# Designing a nanobody against Regulator of sigma D

The target was Regulator of sigma D from Yersinia pseudotuberculosis serotype I.

Target sequence: MLNRLESLTQRVGGSNELIDQWLHARKELLVSYCTVIGIKPQKEKHTPLNAKTLENFCHNLVDYLSSGHFHIYDRIIKEVEGASSPKMALTAKIHPALKNNTQTIMAFHDRYTNIEIDDDSCTEYQQALSDIGEALDARFKLEDQLIQWAAESWQAAQLADADKKSQVN

Starting nanobody, numbered sequentially along the chain: ELQLVESGGGLVQAGGSLTVSCAASGFTSSYYIQGWSRQAPGKERELVAYISSGGGKIYEDTVKGRFTISRDNAKNTLYLQMNSLKPEDTAMYYCARRDLVDFDEVYWGQGTQVTVSG

Folding the sequences together gives this model.
């Protein structure tokens, strides 16, 4: 997931401030996910930090879904509705999938916010961490289609505006 | 049944302060974005500030450092403290709430007018 985020940022980064803010929020979320699943450069076993790390990840889930990406999504949808029929079909397919995906993510949030993980629940918790990782990956694949399309549309609009300015002079 | 009711708008001199509030009722969703947008005469409605159910806050660049969004969960009331007001802040201020799961559902209040003179 982080490698795909870096590749996407290189292709579309700087093309629009709202996309940049969205991709930054995704990075913060992914870093907190990696911390929860134990991808660490150093292995320290002095204190169980899972509850606080899990709480931070749950907050980042809600913040990611909230941090303006619905406003960015609305803007992308408006541009799609003004475009050809194939792009409208893509949006019609993506929209229900995003709703279902949001329900899955919020179910994880509800279950694991303010919970303490003990030895008896460890297997269920590890499965839930795997499941939320898959839900995030599925979500990012849906979003990346919209982000890539929006970045291409804005690049085309920027070229049209530059052409108009050179003609005025 | 579902209601967003703004209050606290009015006429204020440039450089002054004003707090607007938004009382929400009837909402059952635990996952939402709530915030403020504004519409100046002849302009499109624009986002001012919002807060997620998880507590994350975002401000439009021109209001950063002057406006503060906050929420009182016990009263189910959202606030926007506006300081250092400018004539360009003159607008109808709308409270908005969007469900994160069913994000086609956007609820708007009727708005409260803020007018900054001088």
């Amino acid at each position: 997931m982080l490698n795909r985020l870096e590749s996407l940022t290189q292709r579309v980064g700087g093309s629009n401030e709202l996309i940049d803010q969205w991709l930054h929020a995704r990075k913060e979320l992914l870093v907190s996910y990696c911390t929860v699943i134990g991808i660490k450069p150093q292995k320290e076993k002095h204190t169980p930090l899972n509850a606080k790390t899990l709480e931070n990840f749950c907050h980042n889930l809600v913040d990611y879904l909230s941090s303006g990406h619905f406003h960015i999504y609305d803007r992308i949808i408006k541009e799609v509705e003004g475009a050809s029929s194939p792009k409208m079909a893509l949006t019609a397919k993506i929209h229900p999938a995003l709703k279902n995906n949001t329900q899955t993510i919020m179910a994880f949030h509800d279950r694991y916010t303010n919970i303490e993980i003990d030895d008896d629940s460890c297997t269920e918790y590890q499965q839930a961490l795997s499941d939320i990782g898959e839900a995030l990956d599925a979500r990012f694949k849906l979003e990346d289609q919209l982000i890539q399309w929006a970045a291409e549309s804005w690049q085309a609009a920027q070229l049209a505006d530059a052409d108009k300015k050179s003609q005025v002079n | 049944e579902l209601q967003l009711v703004e209050s606290g708008g009015g006429l204020v001199q440039a450089g002054g302060s004003l707090t607007v509030s938004c009382a929400a009722s009837g909402f059952t969703s635990s996952y939402y974005i709530q915030g403020w947008s504004r519409q100046a005469p002849g302009k499109e409605r624009e986002l001012v500030a919002y807060i997620s159910s998880g507590g994350g806050k975002i401000y439009e660049d021109t209001v950063k450092g002057r406006f503060t969004i906050s929420r009182d969960n016990a009263k189910n009331t959202l606030y926007l403290q506006m300081n250092s007001l400018k004539p360009e802040d003159t607008a109808m201020y709308y409270c908005a709430r969007r469900d994160l799961v069913d994000f086609d559902e956007v609820y708007w209040g009727q708005g409260t007018q803020v007018t900054v003179s001088g």

All structures and binding changes described here were predicted by computation, not observed in experiments.

Step 1. The binder received Ser52Val in CDR2, with Leu100Val and Asp104Ser in CDR3. The starting design could not be placed reliably on the target, so its contacts were unknown. The combination was predicted to be probably deleterious, and the start remained the current lead. The variant's placement was also uncertain, leaving no structural explanation.

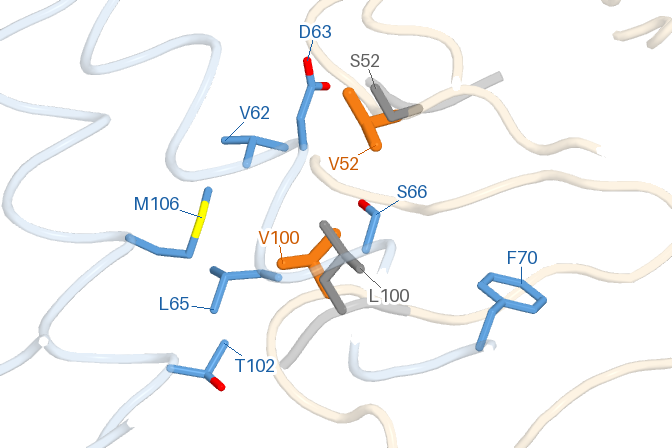
Binder swaps Leu100Val and Ser52Val near target Asp63, Leu65 and Met106, with old side chains gray, new ones orange and target residues blue. In every panel, a dashed line is a polar contact in that particular model; the text counts only contacts that most of the models share.

Step 2. Ile58Ser exchanged a hydrophobic CDR2 residue, whose partners were unknown, for a small polar one. The swap was predicted to be neutral and was not kept. There was still no dependable pose to interpret.

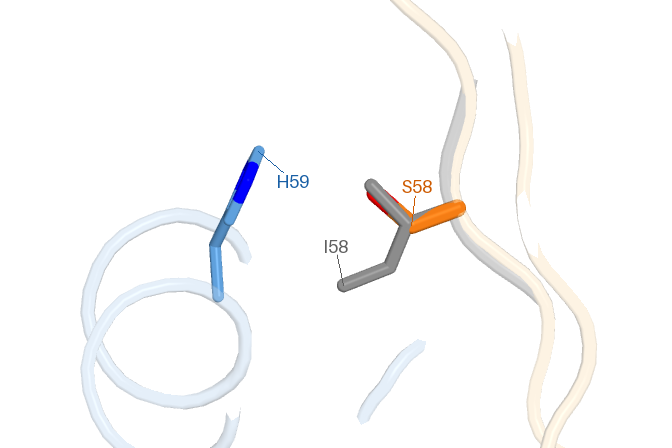
Ile58Ser and target His59, with the old binder laid onto the new pose.

Step 3. Phe103Trp enlarged an aromatic residue in CDR3, again with no known contacts. The modelled interaction got weaker, so phenylalanine stayed. The structures were too uncertain to show why.

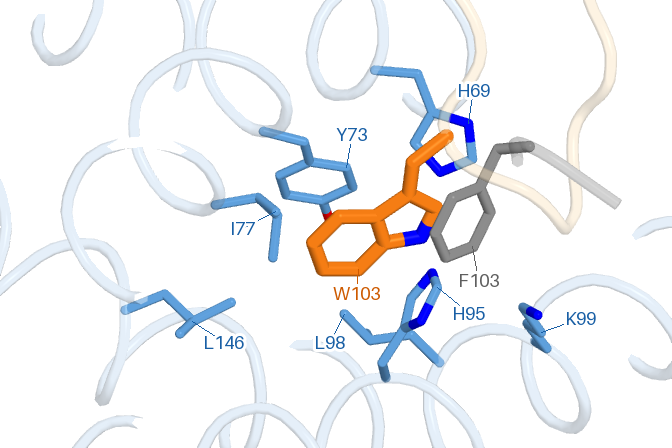
Phe103Trp among target His69, Tyr73, His95 and Leu98.

Step 4. Ser53Ile and Gly56Lys in CDR2 came with Arg98Tyr in CDR3; none of the old residues had assignable partners. The set was computed to be favorable and became the current lead. A credible pose emerged: binder Ile53 lay against target Val62 and hydrogen-bonded through its backbone to Ser66, while binder Tyr98 met target His69 and Phe70. Binder Lys56 made no lasting contact. Added hydrophobic packing may have helped, but no single swap could be credited.

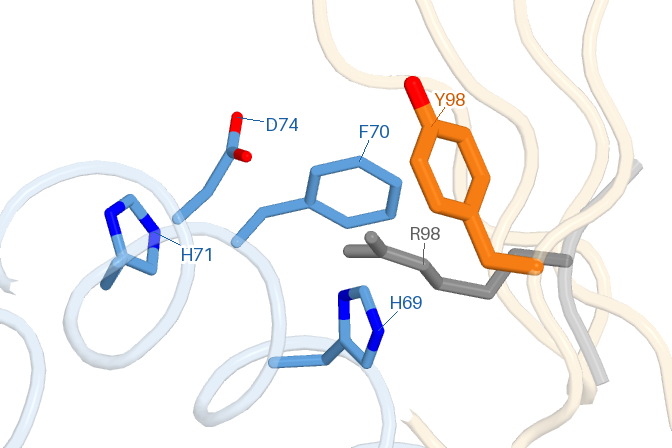
Arg98Tyr beside target His69, Phe70 and Asp74.

Step 5. Ile53Arg put a long, charged side chain at the CDR2 position touching target Val62 and Ser66. The result was a predicted loss, and isoleucine was retained. Arginine instead reached target Met106, hydrogen-bonded to His109 and formed a salt bridge with Asp110. These links apparently did not repay the loss of the original contacts, perhaps because exposed polar pairs must compete with water.

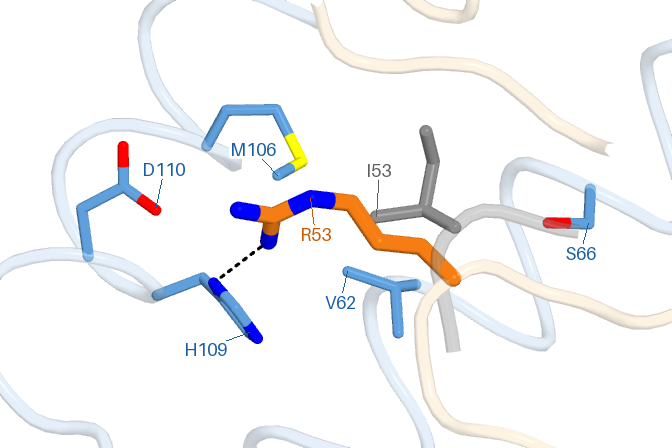
Ile53Arg with target Val62, Ser66, His109 and Asp110.

Step 6. Asp104Leu replaced a CDR3 carboxylate that hydrogen-bonded to target His95. The modelled interaction got much stronger, making this the current lead. Leucine rested against target Thr91 and His95, suggesting that this patch preferred a nonpolar cover to a charge that is costly to strip of water. Elsewhere, binder Tyr50 gained contact with target Ser66 and binder Lys56 with target Asp63, although some packing on target Phe70 was lost.

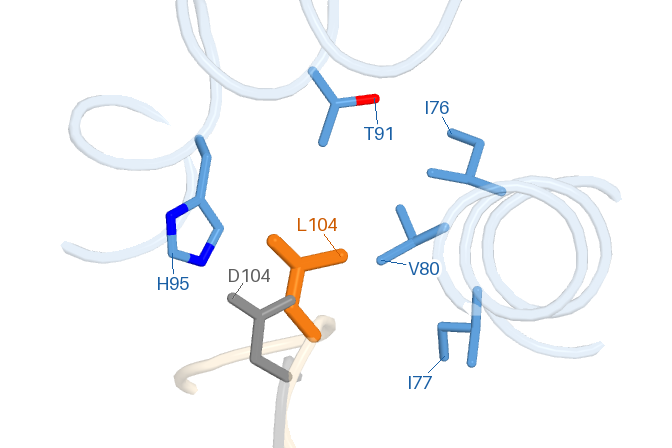
Asp104Leu near target Ile77, Thr91 and His95.

Step 7. Tyr98Arg restored the original CDR3 residue where tyrosine had touched target His69 and Ile77 and hydrogen-bonded to Asp74. This was predicted to be beneficial and was carried forward in the current lead. Arginine formed a salt bridge with target Asp74, hydrogen-bonded to the His69 backbone and lay along Phe70. Its positive tip and long stem probably suited an acid beside an aromatic ring. Tyrosine had arrived in a favorable group of swaps, which did not make it the best choice for its position.

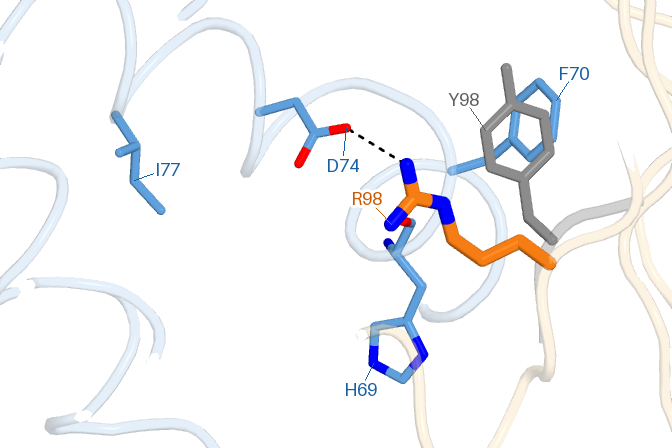
Tyr98Arg with target His69, Phe70, Asp74 and Ile77.

Step 8. Gly35Trp in CDR1 was combined with Val101Tyr and Val106Trp in CDR3. Binder Gly35 had only grazed target Phe70, binder Val101 had touched target Thr102 and Gln103, and binder Val106 had no consistent partner. A large predicted loss followed, and all three were dropped. The new tryptophans at 35 and 106 reached target Phe70 and Ile77 respectively, and the tyrosine added target Met106. However, the binder lost contacts from Tyr31, Glu44 and Leu47. The combined bulk may have disturbed the fit.

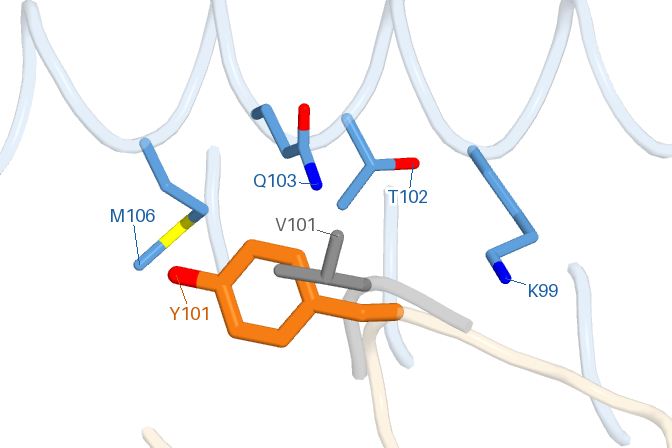
Val101Tyr beside target Thr102, Gln103 and Met106.

Step 9. Ile33Val in CDR1 accompanied Ser52Thr and Ile53Leu in CDR2. On the target, the first position had contacted Ser66 and Phe70, the second Asp63, and the third Val62 and Ser66. The trio was predicted to be neutral, leaving the current lead unchanged. Each replacement kept those partners, and threonine preserved the hydrogen bond to target Asp63. Similar chemistry seemed able to do the same work.

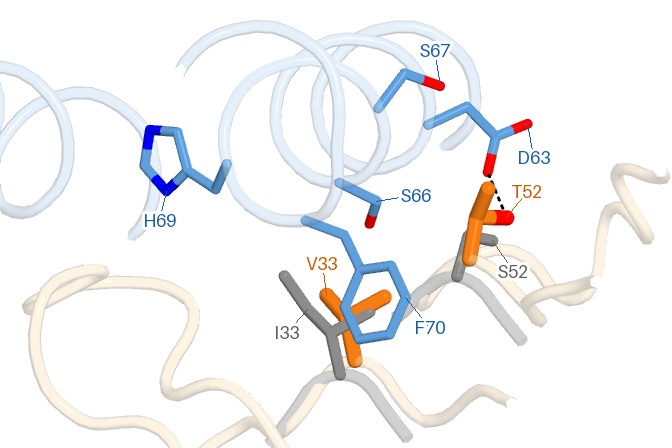
Ser52Thr and Ile33Val near target Asp63, Ser66 and Phe70.

Step 10. Gly54Lys added a side chain where CDR2 only brushed target Val62 and Asp63. The variant was expected to be a weaker binder and was set aside. Lysine touched target His59, Val62 and His109, with hydrogen bonds to His109 and Thr113, but binder Tyr50 and Ser52 lost some packing. Accommodating lysine may have displaced the loop or strained a turn suited to glycine.

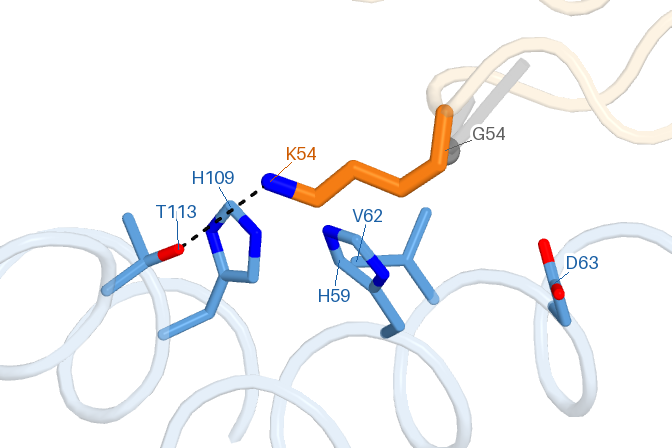
Gly54Lys with target His59, Val62, His109 and Thr113.

Step 11. Tyr50Ser removed a CDR2 ring that spanned target Ser66, Ser67 and Phe70. It was computed to be unfavorable, so tyrosine stayed. Serine kept only the Phe70 contact, and binder Ser52, Ile53 and Lys56 each lost an interaction. The broad ring probably both covered the target helix and helped seat the rest of CDR2.

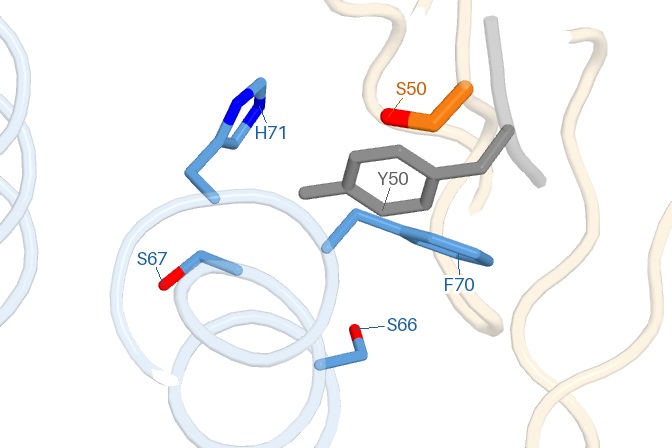
Tyr50Ser beside target Ser66, Ser67 and Phe70.

Step 12. Asp102Gln changed a CDR3 acid that hydrogen-bonded to target His95 and formed a salt bridge with Lys99. The modelled interaction became much weaker, and the swap was discarded. Glutamine still leaned on target Lys99 but made neither polar link. A short, negatively charged side chain was likely needed to engage both partners.

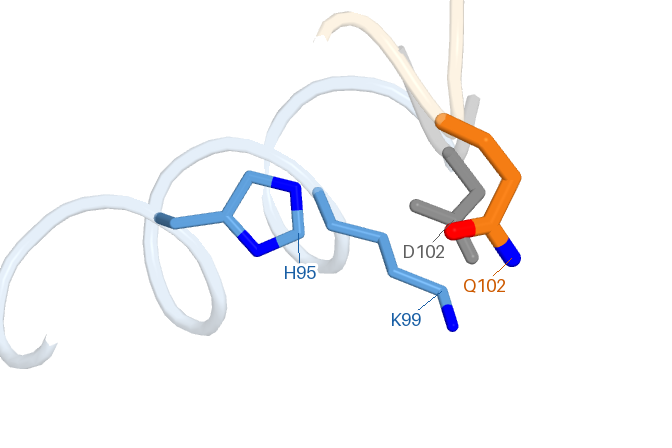
Asp102Gln with target His95 and Lys99.

Step 13. CDR3 received Ala96Leu, Val101Gln and Leu104Thr. On the target, alanine had touched Phe70, valine Thr102 and Gln103, and leucine Thr91 and His95. Together the swaps were predicted to be strongly deleterious, and none was kept. Binder Gln101 retained its partners, but Leu96 had no stable contact, and Thr104 merely skimmed target Ile77 and His95. Reduced hydrophobic packing at 104 would agree with step 6, though its share of the loss could not be separated.

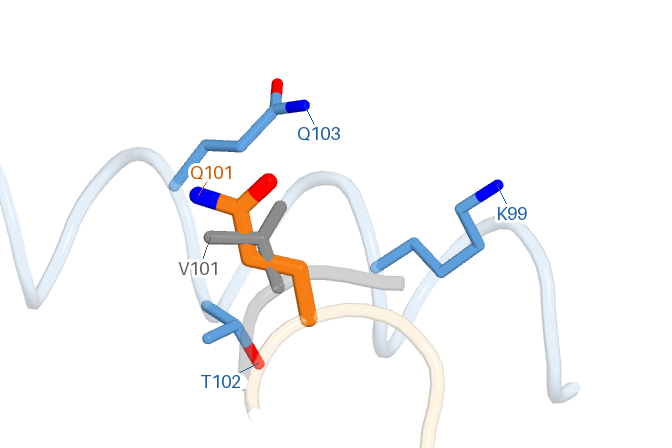
Val101Gln near target Lys99, Thr102 and Gln103.

Step 14. Phe103Leu replaced the CDR3 ring nestled among target His69, Tyr73, His95 and Leu98. This design was expected to be a far weaker binder, so the current lead stood. Leucine reached only target Phe70 and Tyr73, and several contacts elsewhere disappeared. Since tryptophan had also given a predicted loss in the starting design, the site probably favored phenylalanine's particular size and flat shape.

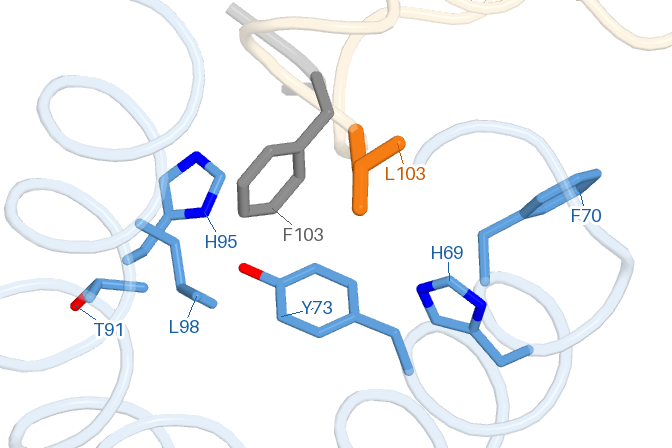
Phe103Leu among target His69, Tyr73, His95 and Leu98.

Step 15. Ala96Leu, this time alone, enlarged the residue at the base of CDR3 that touched target Phe70. The swap was computed to be unfavorable and was not adopted. Here leucine still met Phe70, but binder Glu44 lost its salt bridge to target Lys78, and binder Leu47 and Tyr50 lost some packing. As may have happened in step 13, the extra volume perhaps shifted the binder on the target.

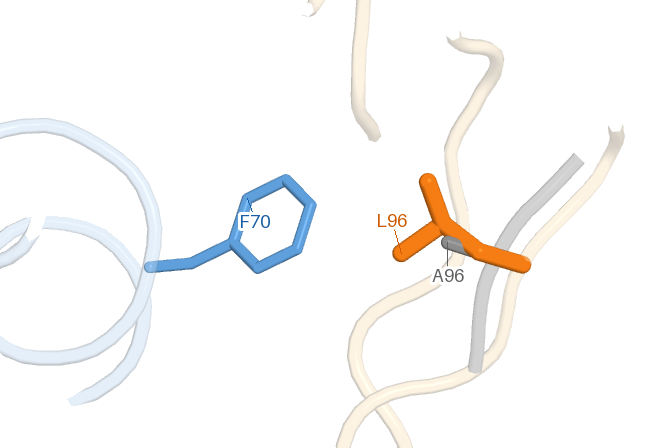
Ala96Leu beside target Phe70.

Step 16. Leu100Gln introduced an amide where CDR3 lay against target Leu65 and Met106 and hydrogen-bonded through its backbone to His69. The outcome was a predicted loss, and leucine remained. Glutamine preserved the backbone bond and the Met106 contact but lost Leu65, suggesting that a polar group matched this hydrophobic patch poorly.

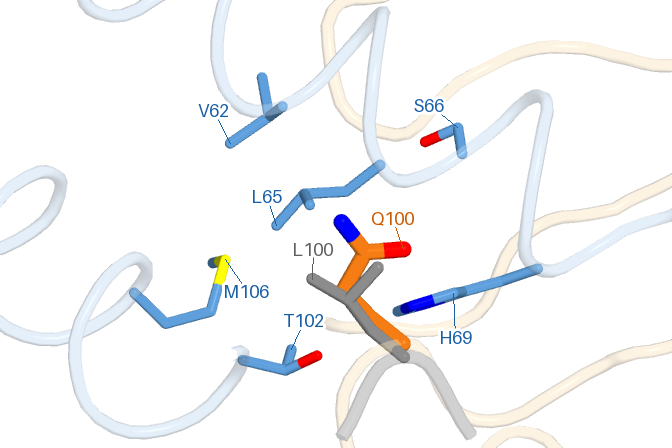
Leu100Gln with target Leu65, His69 and Met106.

The best design overall came from step 7 and was expected to be a far stronger binder than the start, with moderate confidence in its modelled interface. It carried Ser53Ile, Gly56Lys and Asp104Leu, position 98 having returned to arginine.

Final sequence: ELQLVESGGGLVQAGGSLTVSCAASGFTSSYYIQGWSRQAPGKERELVAYISIGGKKIYEDTVKGRFTISRDNAKNTLYLQMNSLKPEDTAMYYCARRDLVDFLEVYWGQGTQVTVSG

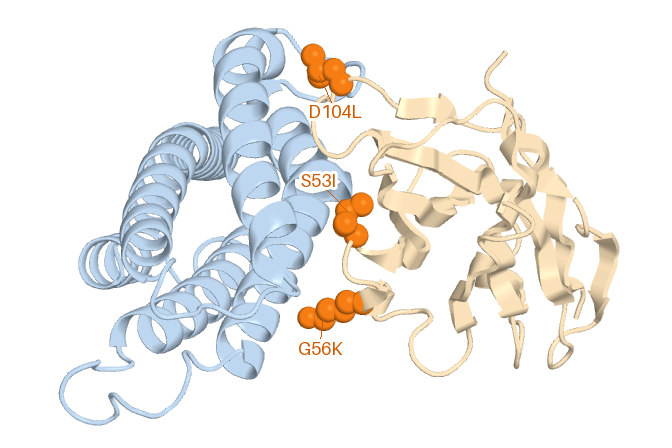
The final complex, with the target pale blue, the binder pale orange and side chains that differ from the start as orange spheres.

The predictions favored a binder whose CDR3 matched this helical surface with both hydrophobic and charged side chains. The preferred hydrophobic residues were leucine at 100 against target Leu65 and Met106, phenylalanine at 103 among target His69, Tyr73, His95 and Leu98, and leucine at 104 against target Thr91 and His95. The preferred charges were arginine at 98 for target Asp74 and aspartate at 102 for target Lys99. In CDR2, the models favored tyrosine at 50 across target Ser66, Ser67 and Phe70, and an aliphatic residue at 53 against target Val62. They accepted a small hydroxyl side chain at 52 for target Asp63.

The predictions argued against enlarging binder Gly54 or Ala96, adding several bulky rings at once, removing the charge at 102, or placing polar residues at 53, 100 and 104. New contacts often came at the expense of existing ones, so the favored side chains were those that suited their own patch while preserving the surrounding fit.